User: The target is a BPL/LPL catalytic domain-containing protein from Viridiplantae: MTGGLQNGARPVMRMLRLKGFPIFQQLLLEERLLRTSNDNWCVINDGTSPPAIVMGISGKPEKLLDVEKVVKDDLCVIKRFSGGGTVVVDEDTLFVSLICSRSAVPDLQLYPRHIMNWTELLYVPVFEKVHGFKLREHDYVFNDRKFGGNAQSITKNRWLHHTSFLWDYRDSRMAYLKVPERAPAYRQARDHSDFICRLQDFFPSREYFVDTIAEGLEHHFILGEENLNDVVDEFAERSHISSTNVLSRDDLAASLKHLS

The starting nanobody, numbered sequentially, is: QVQLVESGGGLVQAGGSLRLSCAASGFTSRGYPMAWFRRAPGKEREFVAYIGLSGRYKEYTDSVKGRFTISRDHAKNTVSLQMNSLRPEDTAVYYCAKGSFLYRGSKVYWGQGTRVTVSA

Modelled complex:
Amino acid sequence: MTGGLQNGARPVMRMLRLKGFPIFQQLLLEERLLRTSNDNWCVINDGTSPPAIVMGISGKPEKLLDVEKVVKDDLCVIKRFSGGGTVVVDEDTLFVSLICSRSAVPDLQLYPRHIMNWTELLYVPVFEKVHGFKLREHDYVFNDRKFGGNAQSITKNRWLHHTSFLWDYRDSRMAYLKVPERAPAYRQARDHSDFICRLQDFFPSREYFVDTIAEGLEHHFILGEENLNDVVDEFAERSHISSTNVLSRDDLAASLKHLS
Amino acid sequence: QVQLVESGGGLVQAGGSLRLSCAASGFTSRGYPMAWFRRAPGKEREFVAYIGLSGRYKEYTDSVKGRFTISRDHAKNTVSLQMNSLRPEDTAVYYCAKGSFLYRGSKVYWGQGTRVTVSA
């Protein structure tokens, strides 16, 4: 098949559309795709179960979490391979992860700020019907209320940008998180309930939102959806050093001793 | 088994309209971009229209822009091509195609085609 097809100028992106996929397994998959694939990927997970706390690679539980509450409620705590802040994730968190080669976006410099700026352009048409969409530091906001948090992992020739979108959230689960010592400036000392908002208030359904993301991506990539089992089989034998791990109860207990 | 079945072709006078339909079976077409190609007598197949998996991103070859509209219905697992203001140059067998962009050189799945004849 040759000639005539204008979309051949855009790179191909392989898409996984997951629902309810455990966040630990998602992070393991993302790290494997970043380190062992040469292809461009979009991994969408429409909610996760069970609930978990996900911290950036340098996060310290004693500074970021109500560790006693976390241990009492037996909530899973994961350190991910990327930097950035701490989130509570559950069935109402929507994940979109972009895992790309350097050449996927021509002339993009592989620094966090440049990737963030490009993703703002990607997401403009997705959020065009909602007033006040913009990037503030590492967050997607409507005006001054956060609905999406971002982190990156960058290698010489590949980059990953993953987002946790708040479709909804529960105040009881936000209670596991402390206000960080170095909060974003635009937060202005607000409580969580005044600082964040819910995508469910602006979109008619989760499926509509996911389809709108796919449309936004199609302006930049030729998308094709993959079957998860086929992808797992394709990459099963490829080894890499993993930085993603679950903190044990002993790890959390040790963090409490450092406080005292 | 992947199958694509085109319908809606026929004889029409210049300036007329036809609506082609492609019924997909053996796979859920939602996850794939879909396209229409055509082959005029004595010529190779050429691209006509493309629709992304979202159903909202679309491309057309220049000669049909503004006259043809591609659409898809995920519930019916179908792709359609509304052809307006037809010209004799649009005379061809029209094929529905399922692309695979994961493996360069992979098989493109084709339907059997539906004949469109546009008389002067």
């Amino acid at each position: 098949m040759t000639g005539g097809l204008q979309n051949g100028a855009r790179p191909v992106m392989r898409m996984l559309r997951l629902k309810g996929f455990p966040i630990f397994q998602q992070l393991l998959l993302e790290e494997r795709l970043l380190r062992t694939s040469n292809d461009n990927w979009c991994v969408i997970n429409d909610g996760t179960s069970p609930p978990a706390i996900v911290m950036g690679i340098s996060g310290k539980p004693e500074k970021l979490l109500d560790v006693e509450k976390v241990v009492k409620d037996d909530l899973c705590v994961i350190k991910r391979f990327s930097g950035g802040g701490t989130v509570v994730v559950d069935e109402d968190t929507l994940f979109v992860s972009l895992i790309c080669s350097r050449s996927a976006v021509p002339d993009l410099q592989l620094y966090p700020r440049h990737i963030m700026n490009w993703t703002e352009l990607l997401y403009v048409p997705v959020f065009e019907k909602v007033h006040g969409f913009k990037l503030r530091e590492h967050d997607y906001v409507f005006n001054d209320r956060k609905f999406g948090g971002n982190a990156q992992s960058i290698t010489k020739n590949r980059w990953l940008h993953h987002t946790s979108f708040l479709w909804d959230y529960r105040d009881s689960r936000m209670a596991y998180l402390k206000v960080p010592e170095r909060a974003p400036a635009y937060r202005q000392a607000r409580d969580h309930s005044d600082f964040i908002c819910r995508l469910q208030d602006f979109f008619p359904s989760r499926e509509y939102f996911v389809d709108t993301i796919a449309e936004g991506l199609e302006h930049h990539f030729i998308l094709g959806e993959e079957n998860l089992n086929d992808v797992v089989d394709e990459f099963a034998e490829r080894s890499h050093i993993s930085s993603t791990n679950v903190l044990s109860r002993d790890d959390l207990a040790a963090s409490l001793k450092h406080l005292s | 088994q992947v199958q694509l079945v085109e319908s809606g072709g026929g004889l029409v006078q210049a300036g007329g309209s036809l609506r082609l339909s492609c019924a997909a079976s053996g796979f859920t077409s939602r996850g794939y971009p879909m396209a229409w190609f055509r082959r005029a007598p004595g010529k190779e197949r050429e691209f006509v229209a493309y629709i992304g998996l979202s159903g909202r991103y679309k491309e057309y070859t220049d000669s049909v822009k503004g006259r043809f509209t591609i659409s898809r219905d995920h519930a019916k697992n179908t792709v359609s091509l509304q052809m307006n203001s037809l010209r004799p140059e649009d005379t061809a067998v029209y094929y529905c195609a399922k692309g695979s962009f994961l493996y360069r050189g992979s098989k493109v799945y084709w339907g059997q085609g539906t004949r469109v004849t546009v008389s002067a």

Advisor: Every structure and binding effect here is computed rather than measured.

User: Would the binder's Y32G/S54T variant be preferred over the starting design?

Advisor: No, the start is predicted to bind far better. Binder Tyr32 only grazes target Glu225, whereas binder Ser54 sits against target Ala214 and Glu215 and hydrogen-bonds to Glu218. The variant has no reliable pose. Threonine's extra methyl may crowd that helix, though neither mutation is tested alone.

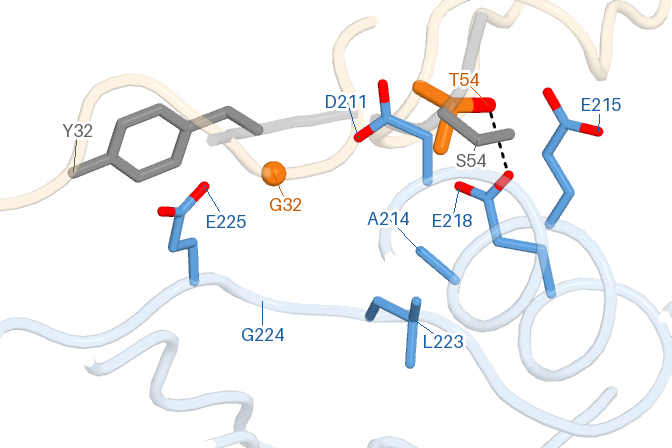
Y32G and S54T near target Glu215, Glu218 and Glu225, with old side chains gray, new ones orange and target residues blue. Dashes in these pictures mark polar contacts in a single prediction; the text counts only contacts that most of the models share.

User: With Y32R and G52H, would the complex be more or less stable?

Advisor: Far less stable, by prediction, with no trustworthy placement. Binder Gly52 lies just within reach of target Glu218, so a histidine ring may not fit.

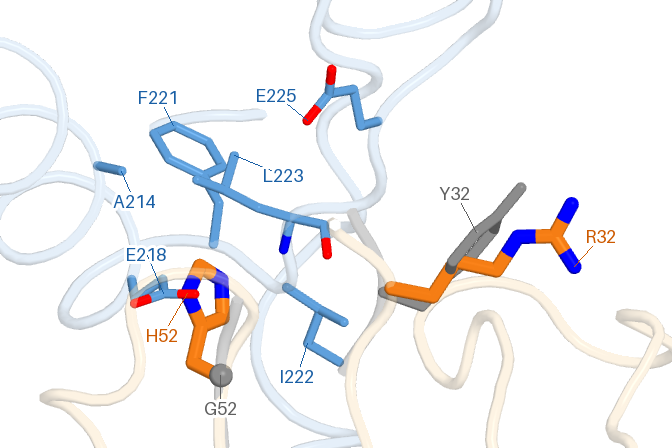
Y32R and G52H overlaid on the earlier pose, near target Glu218 and Glu225.

User: Should I prioritize L53H with L102R?

Advisor: No, predicted binding falls sharply, and the pose becomes uncertain. Binder Leu102 has no consistent partner, but Leu53 nestles against target Met15, Leu223 and Gly224. Polar histidine probably suits that greasy patch poorly.

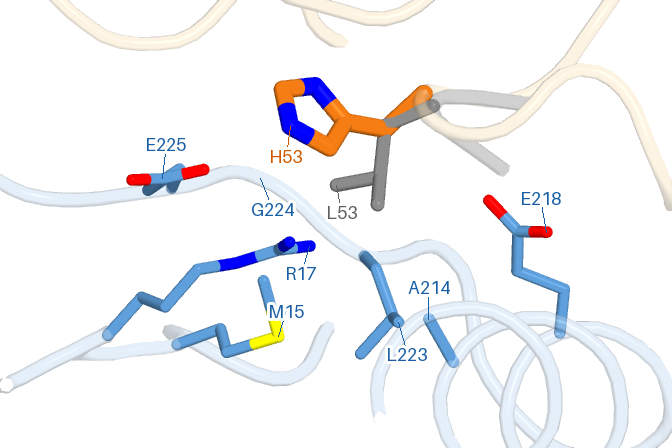
L53H overlaid on the earlier pose, near target Met15 and Leu223.

User: What's the verdict on Y50H with L102V?

Advisor: Unfavourable, with much weaker predicted binding. Binder Tyr50 rests on target Leu5, which a smaller, more polar ring may cover less well. Without a dependable pose, that remains a guess.

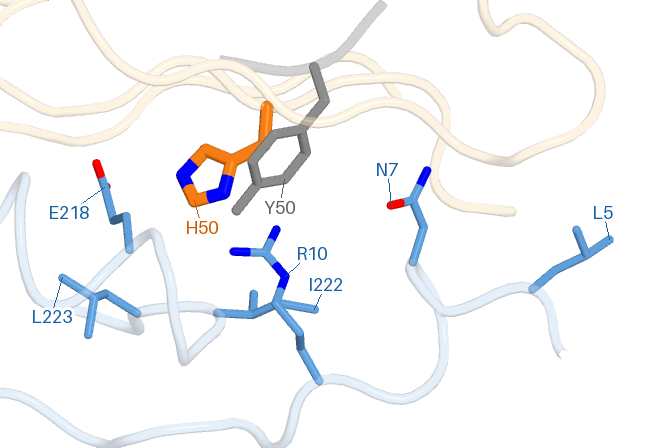
Y50H near target Leu5, Asn7 and Arg10.

User: Can S54N with R56K out-bind the start?

Advisor: No, it is predicted to fall far short, with no convincing pose. Binder Arg56 lies against target Asp211, hydrogen-bonds to Thr212 and forms a salt bridge with Glu215. Lysine keeps the charge but lacks arginine's broad hydrogen-bonding head, and asparagine may be too large for binder position 54.

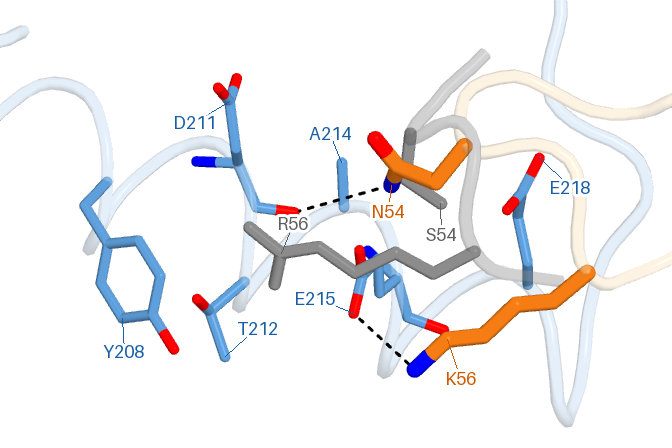
S54N and R56K near target Thr212, Glu215 and Glu218.

User: Would Y32A with P33A be preferred for engaging the target?

Advisor: No, the start is expected to bind far better. Binder Tyr32 and Pro33 merely brush target Glu225 and Leu223, respectively, so contacts explain little. The variant cannot be placed reliably; losing proline's rigidity might loosen CDR1.

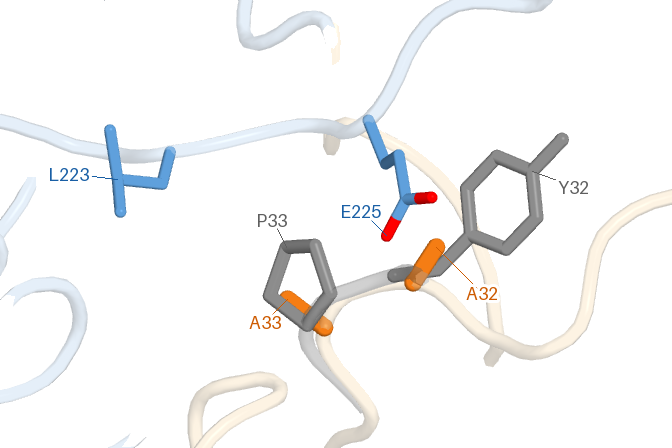
Y32A and P33A overlaid on the earlier pose, near target Leu223 and Glu225.

User: Would G31H and G52K make the complex more or less stable?

Advisor: Far less stable in the prediction, with no settled pose. Binder Gly31 makes a backbone-to-backbone hydrogen bond with target Glu225. Adding side chains at these glycines could distort the loops or crowd the target.

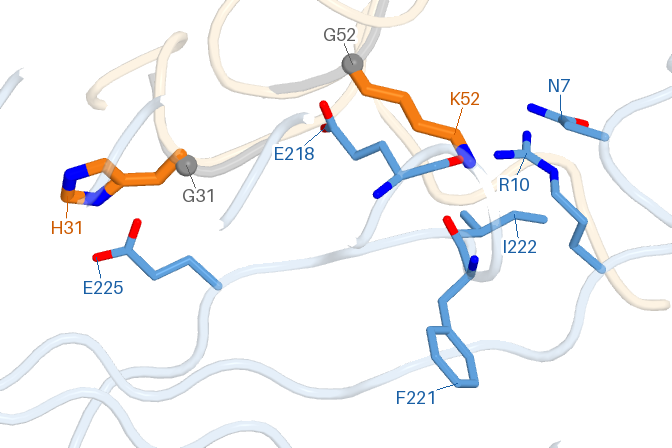
G31H and G52K overlaid on the earlier pose, near target Glu218 and Glu225.

User: Should I prioritize G99V with G105E?

Advisor: Yes, predicted binding rises, and this becomes the working design. Neither binder glycine has a steady partner. Afterwards the pose shifts and binder Val99 leans on target Thr2, while binder Glu105 stays unengaged. Added nonpolar contact may help, but the two effects cannot be separated.

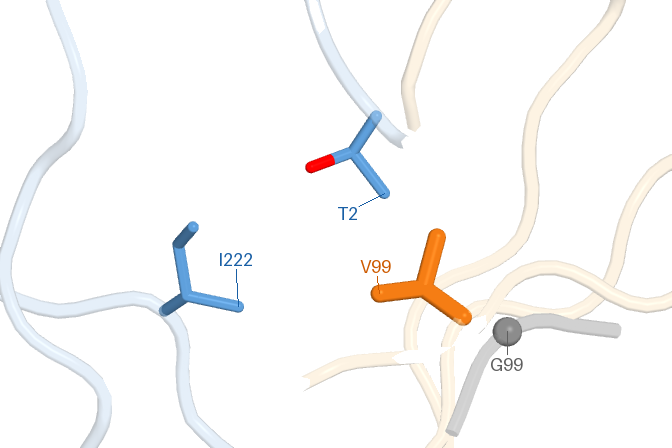
G99V near target Thr2 and Ile222.

User: What's the verdict on adding L53I and R56S?

Advisor: Unfavourable: computed binding is much weaker and the pose unresolved. Serine cannot reproduce the salt bridge to target Glu215, and isoleucine, branching nearer the backbone, may fit target Met15 and Leu223 less well than leucine.

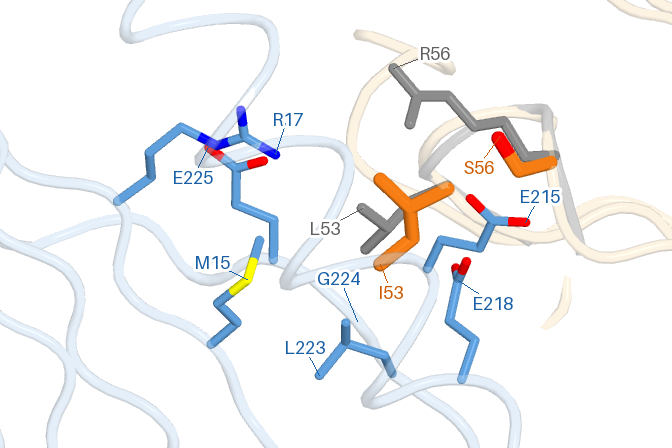
L53I and R56S overlaid on the earlier pose, near target Met15, Glu215 and Leu223.

User: Can P33A with K107F out-bind the working design?

Advisor: No, it is predicted to fall short. Binder position 33 trades packing against target Leu223 for a backbone hydrogen bond with it, and previously unengaged binder position 107 reaches target Ile222. However, binder Leu53 loses target Gly224, and binder Ser54 loses target Ala214 and its backbone bond to Glu218. Those CDR2 losses may outweigh the gains.

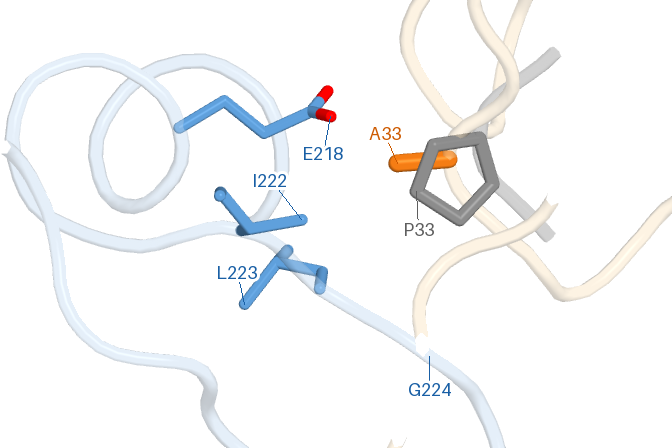
P33A near target Ile222, Leu223 and Gly224.

User: Would R56K with R104G be preferred over the working design?

Advisor: No, the working design is predicted to bind far better. Binder Lys56 keeps the salt bridge to target Glu215 but loses Asp211 and Thr212, suggesting that charge alone is insufficient. Binder Leu53 and Ser54 also lose some packing. Position 104 goes from no steady contact to glancing ones, and binder Tyr103 gains target Glu234, apparently without compensating.

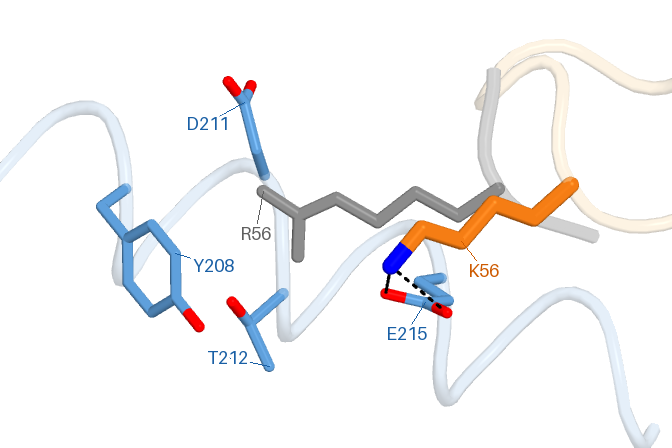
R56K near target Asp211, Thr212 and Glu215.

User: With R56H and F101Y, would the complex be more or less stable?

Advisor: Far less stable, as modelled, with no credible pose. Histidine is shorter than arginine and mostly neutral, so probably pairs poorly with target Glu215. Binder Phe101 rests against target Val12, where an added hydroxyl could also be costly.

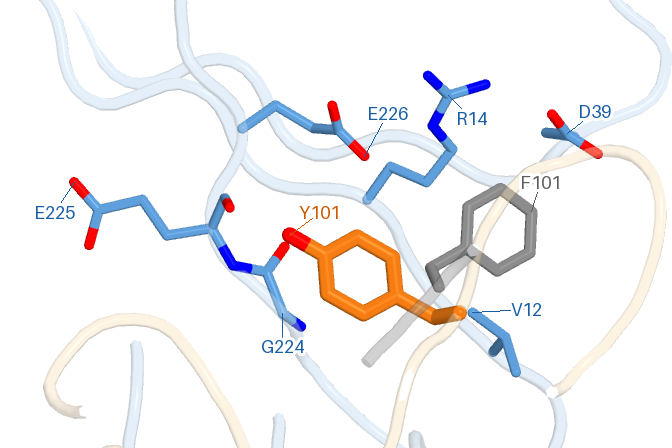
F101Y near target Val12, Arg14 and Glu226.

User: Should I prioritize S106P with K107Y?

Advisor: No particular reason; predicted binding is about unchanged, so the working design stays. In a shifted pose, binder position 106 goes from grazing target Val12 to resting on Leu5, and binder Tyr107 skims the target's N-terminal loop. Binder Glu59 gains a hydrogen bond to target Asn7, while binder Phe47 loses target Gly4, perhaps an even trade.

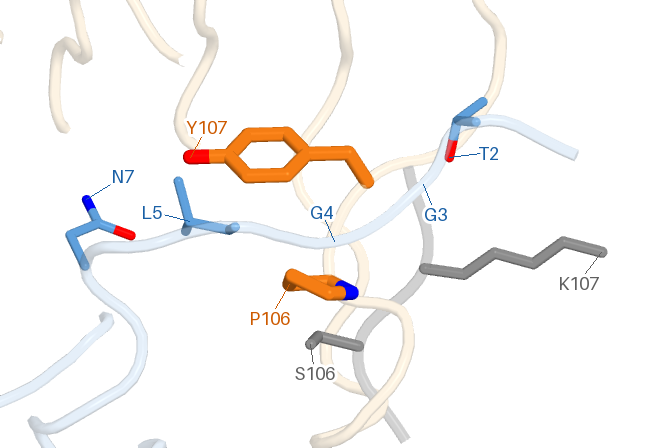
S106P and K107Y near target Gly4, Leu5 and Asn7, with the old binder overlaid on the new pose.

User: What's the verdict on G31Y with L53Q?

Advisor: Unfavourable, with far weaker expected binding and no reliable placement. Glutamine would bring a polar amide to target Met15 and Leu223, while tyrosine might disrupt the backbone pairing with target Glu225.

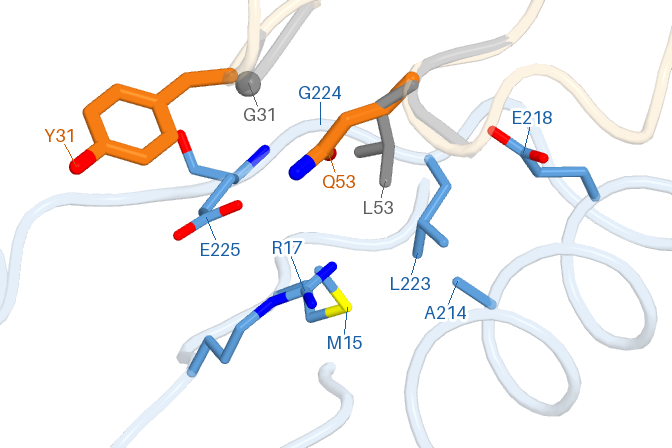
G31Y and L53Q overlaid on the earlier pose, near target Met15, Leu223 and Glu225.

User: Can Y32G with S106P out-bind the working design?

Advisor: Yes, it is predicted to, and both mutations are kept. Binder Gly32 lightly touches target Leu223 and Gly224, whereas the working design's tyrosine has no steady contact. Binder Pro106 settles against target Val12, which serine only grazes. As the pose shifts, binder Thr28 gains a backbone hydrogen bond to target Asn227 and binder Arg30 a salt bridge to target Glu225, while binder Phe47 leaves target Gly4 and Leu5.

Removing the ring may let CDR1 approach the target's strand. This also casts suspicion on S54T in the first variant, although the backgrounds differ.

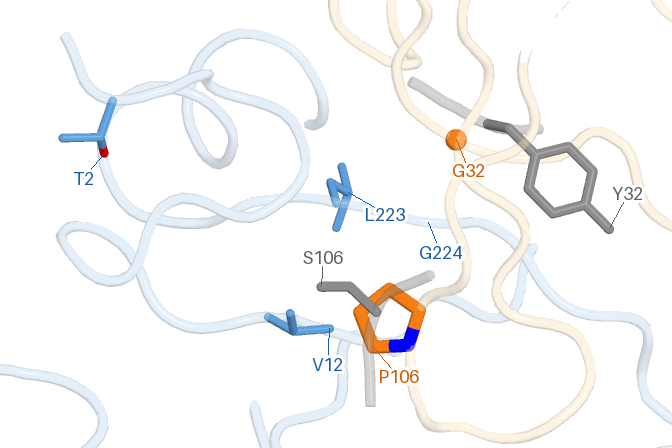
Y32G and S106P near target Val12, Leu223 and Gly224.

User: Would Y57R with K107F be preferred over this working design?

Advisor: No, the working design is predicted to bind far better. Binder Tyr57 lies against target Arg10, Glu218 and His219. Arginine retains the Glu218 packing but puts a positive charge beside target Arg10, whose salt bridge to binder Glu59 disappears. Repulsion is a plausible cause. Binder Phe107 finds no steady partner, and binder Phe101 loses target Glu226.

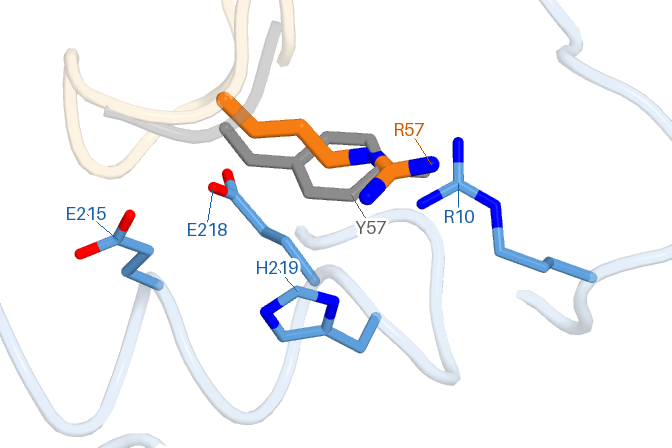
Y57R near target Arg10, Glu218 and His219.

User: Which design comes out best overall?

Advisor: The one carrying Y32G, G99V, G105E and S106P, predicted to bind far better than the start, with a confidently modelled interface: QVQLVESGGGLVQAGGSLRLSCAASGFTSRGGPMAWFRRAPGKEREFVAYIGLSGRYKEYTDSVKGRFTISRDHAKNTVSLQMNSLRPEDTAVYYCAKVSFLYREPKVYWGQGTRVTVSA

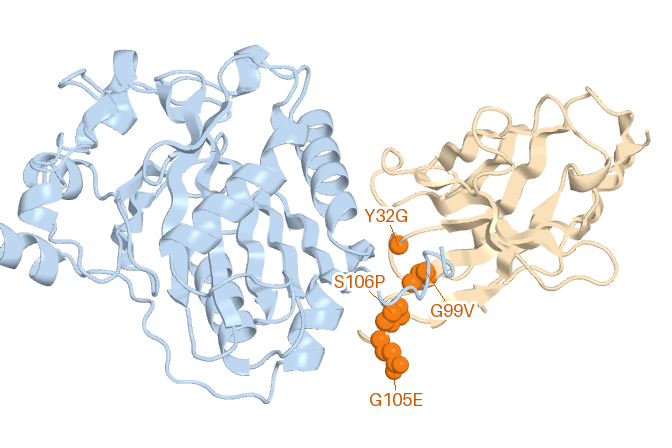
The whole final complex, with the target pale blue, the binder pale orange and side chains that differ from the start as orange spheres.

User: What does this target want from a binder?

Advisor: The predictions favor an intact CDR2: nonpolar Leu53 against target Met15 and Leu223, small Ser54 hydrogen-bonding to target Glu218, and Arg56 spanning target Asp211, Thr212 and Glu215. The binder's aromatic Tyr57 and acidic Glu59 suit target Arg10.

In CDR1, they favor glycines at 31 and 32 followed by Pro33, with Arg30 and the Gly31 backbone engaging target Glu225. In CDR3, they favor nonpolar side chains: Val99 and Val108 on target Leu5, and binder Phe101 and Pro106 on target Val12. Binder Arg104 adds a salt bridge to target Glu234.

Because the mutations come in pairs, individual preferences are inferences. Still, the predictions argue against bulk at binder positions 31, 52 and 54, polarity at 53, replacing arginine at 56 even with lysine, and positive charge at 57.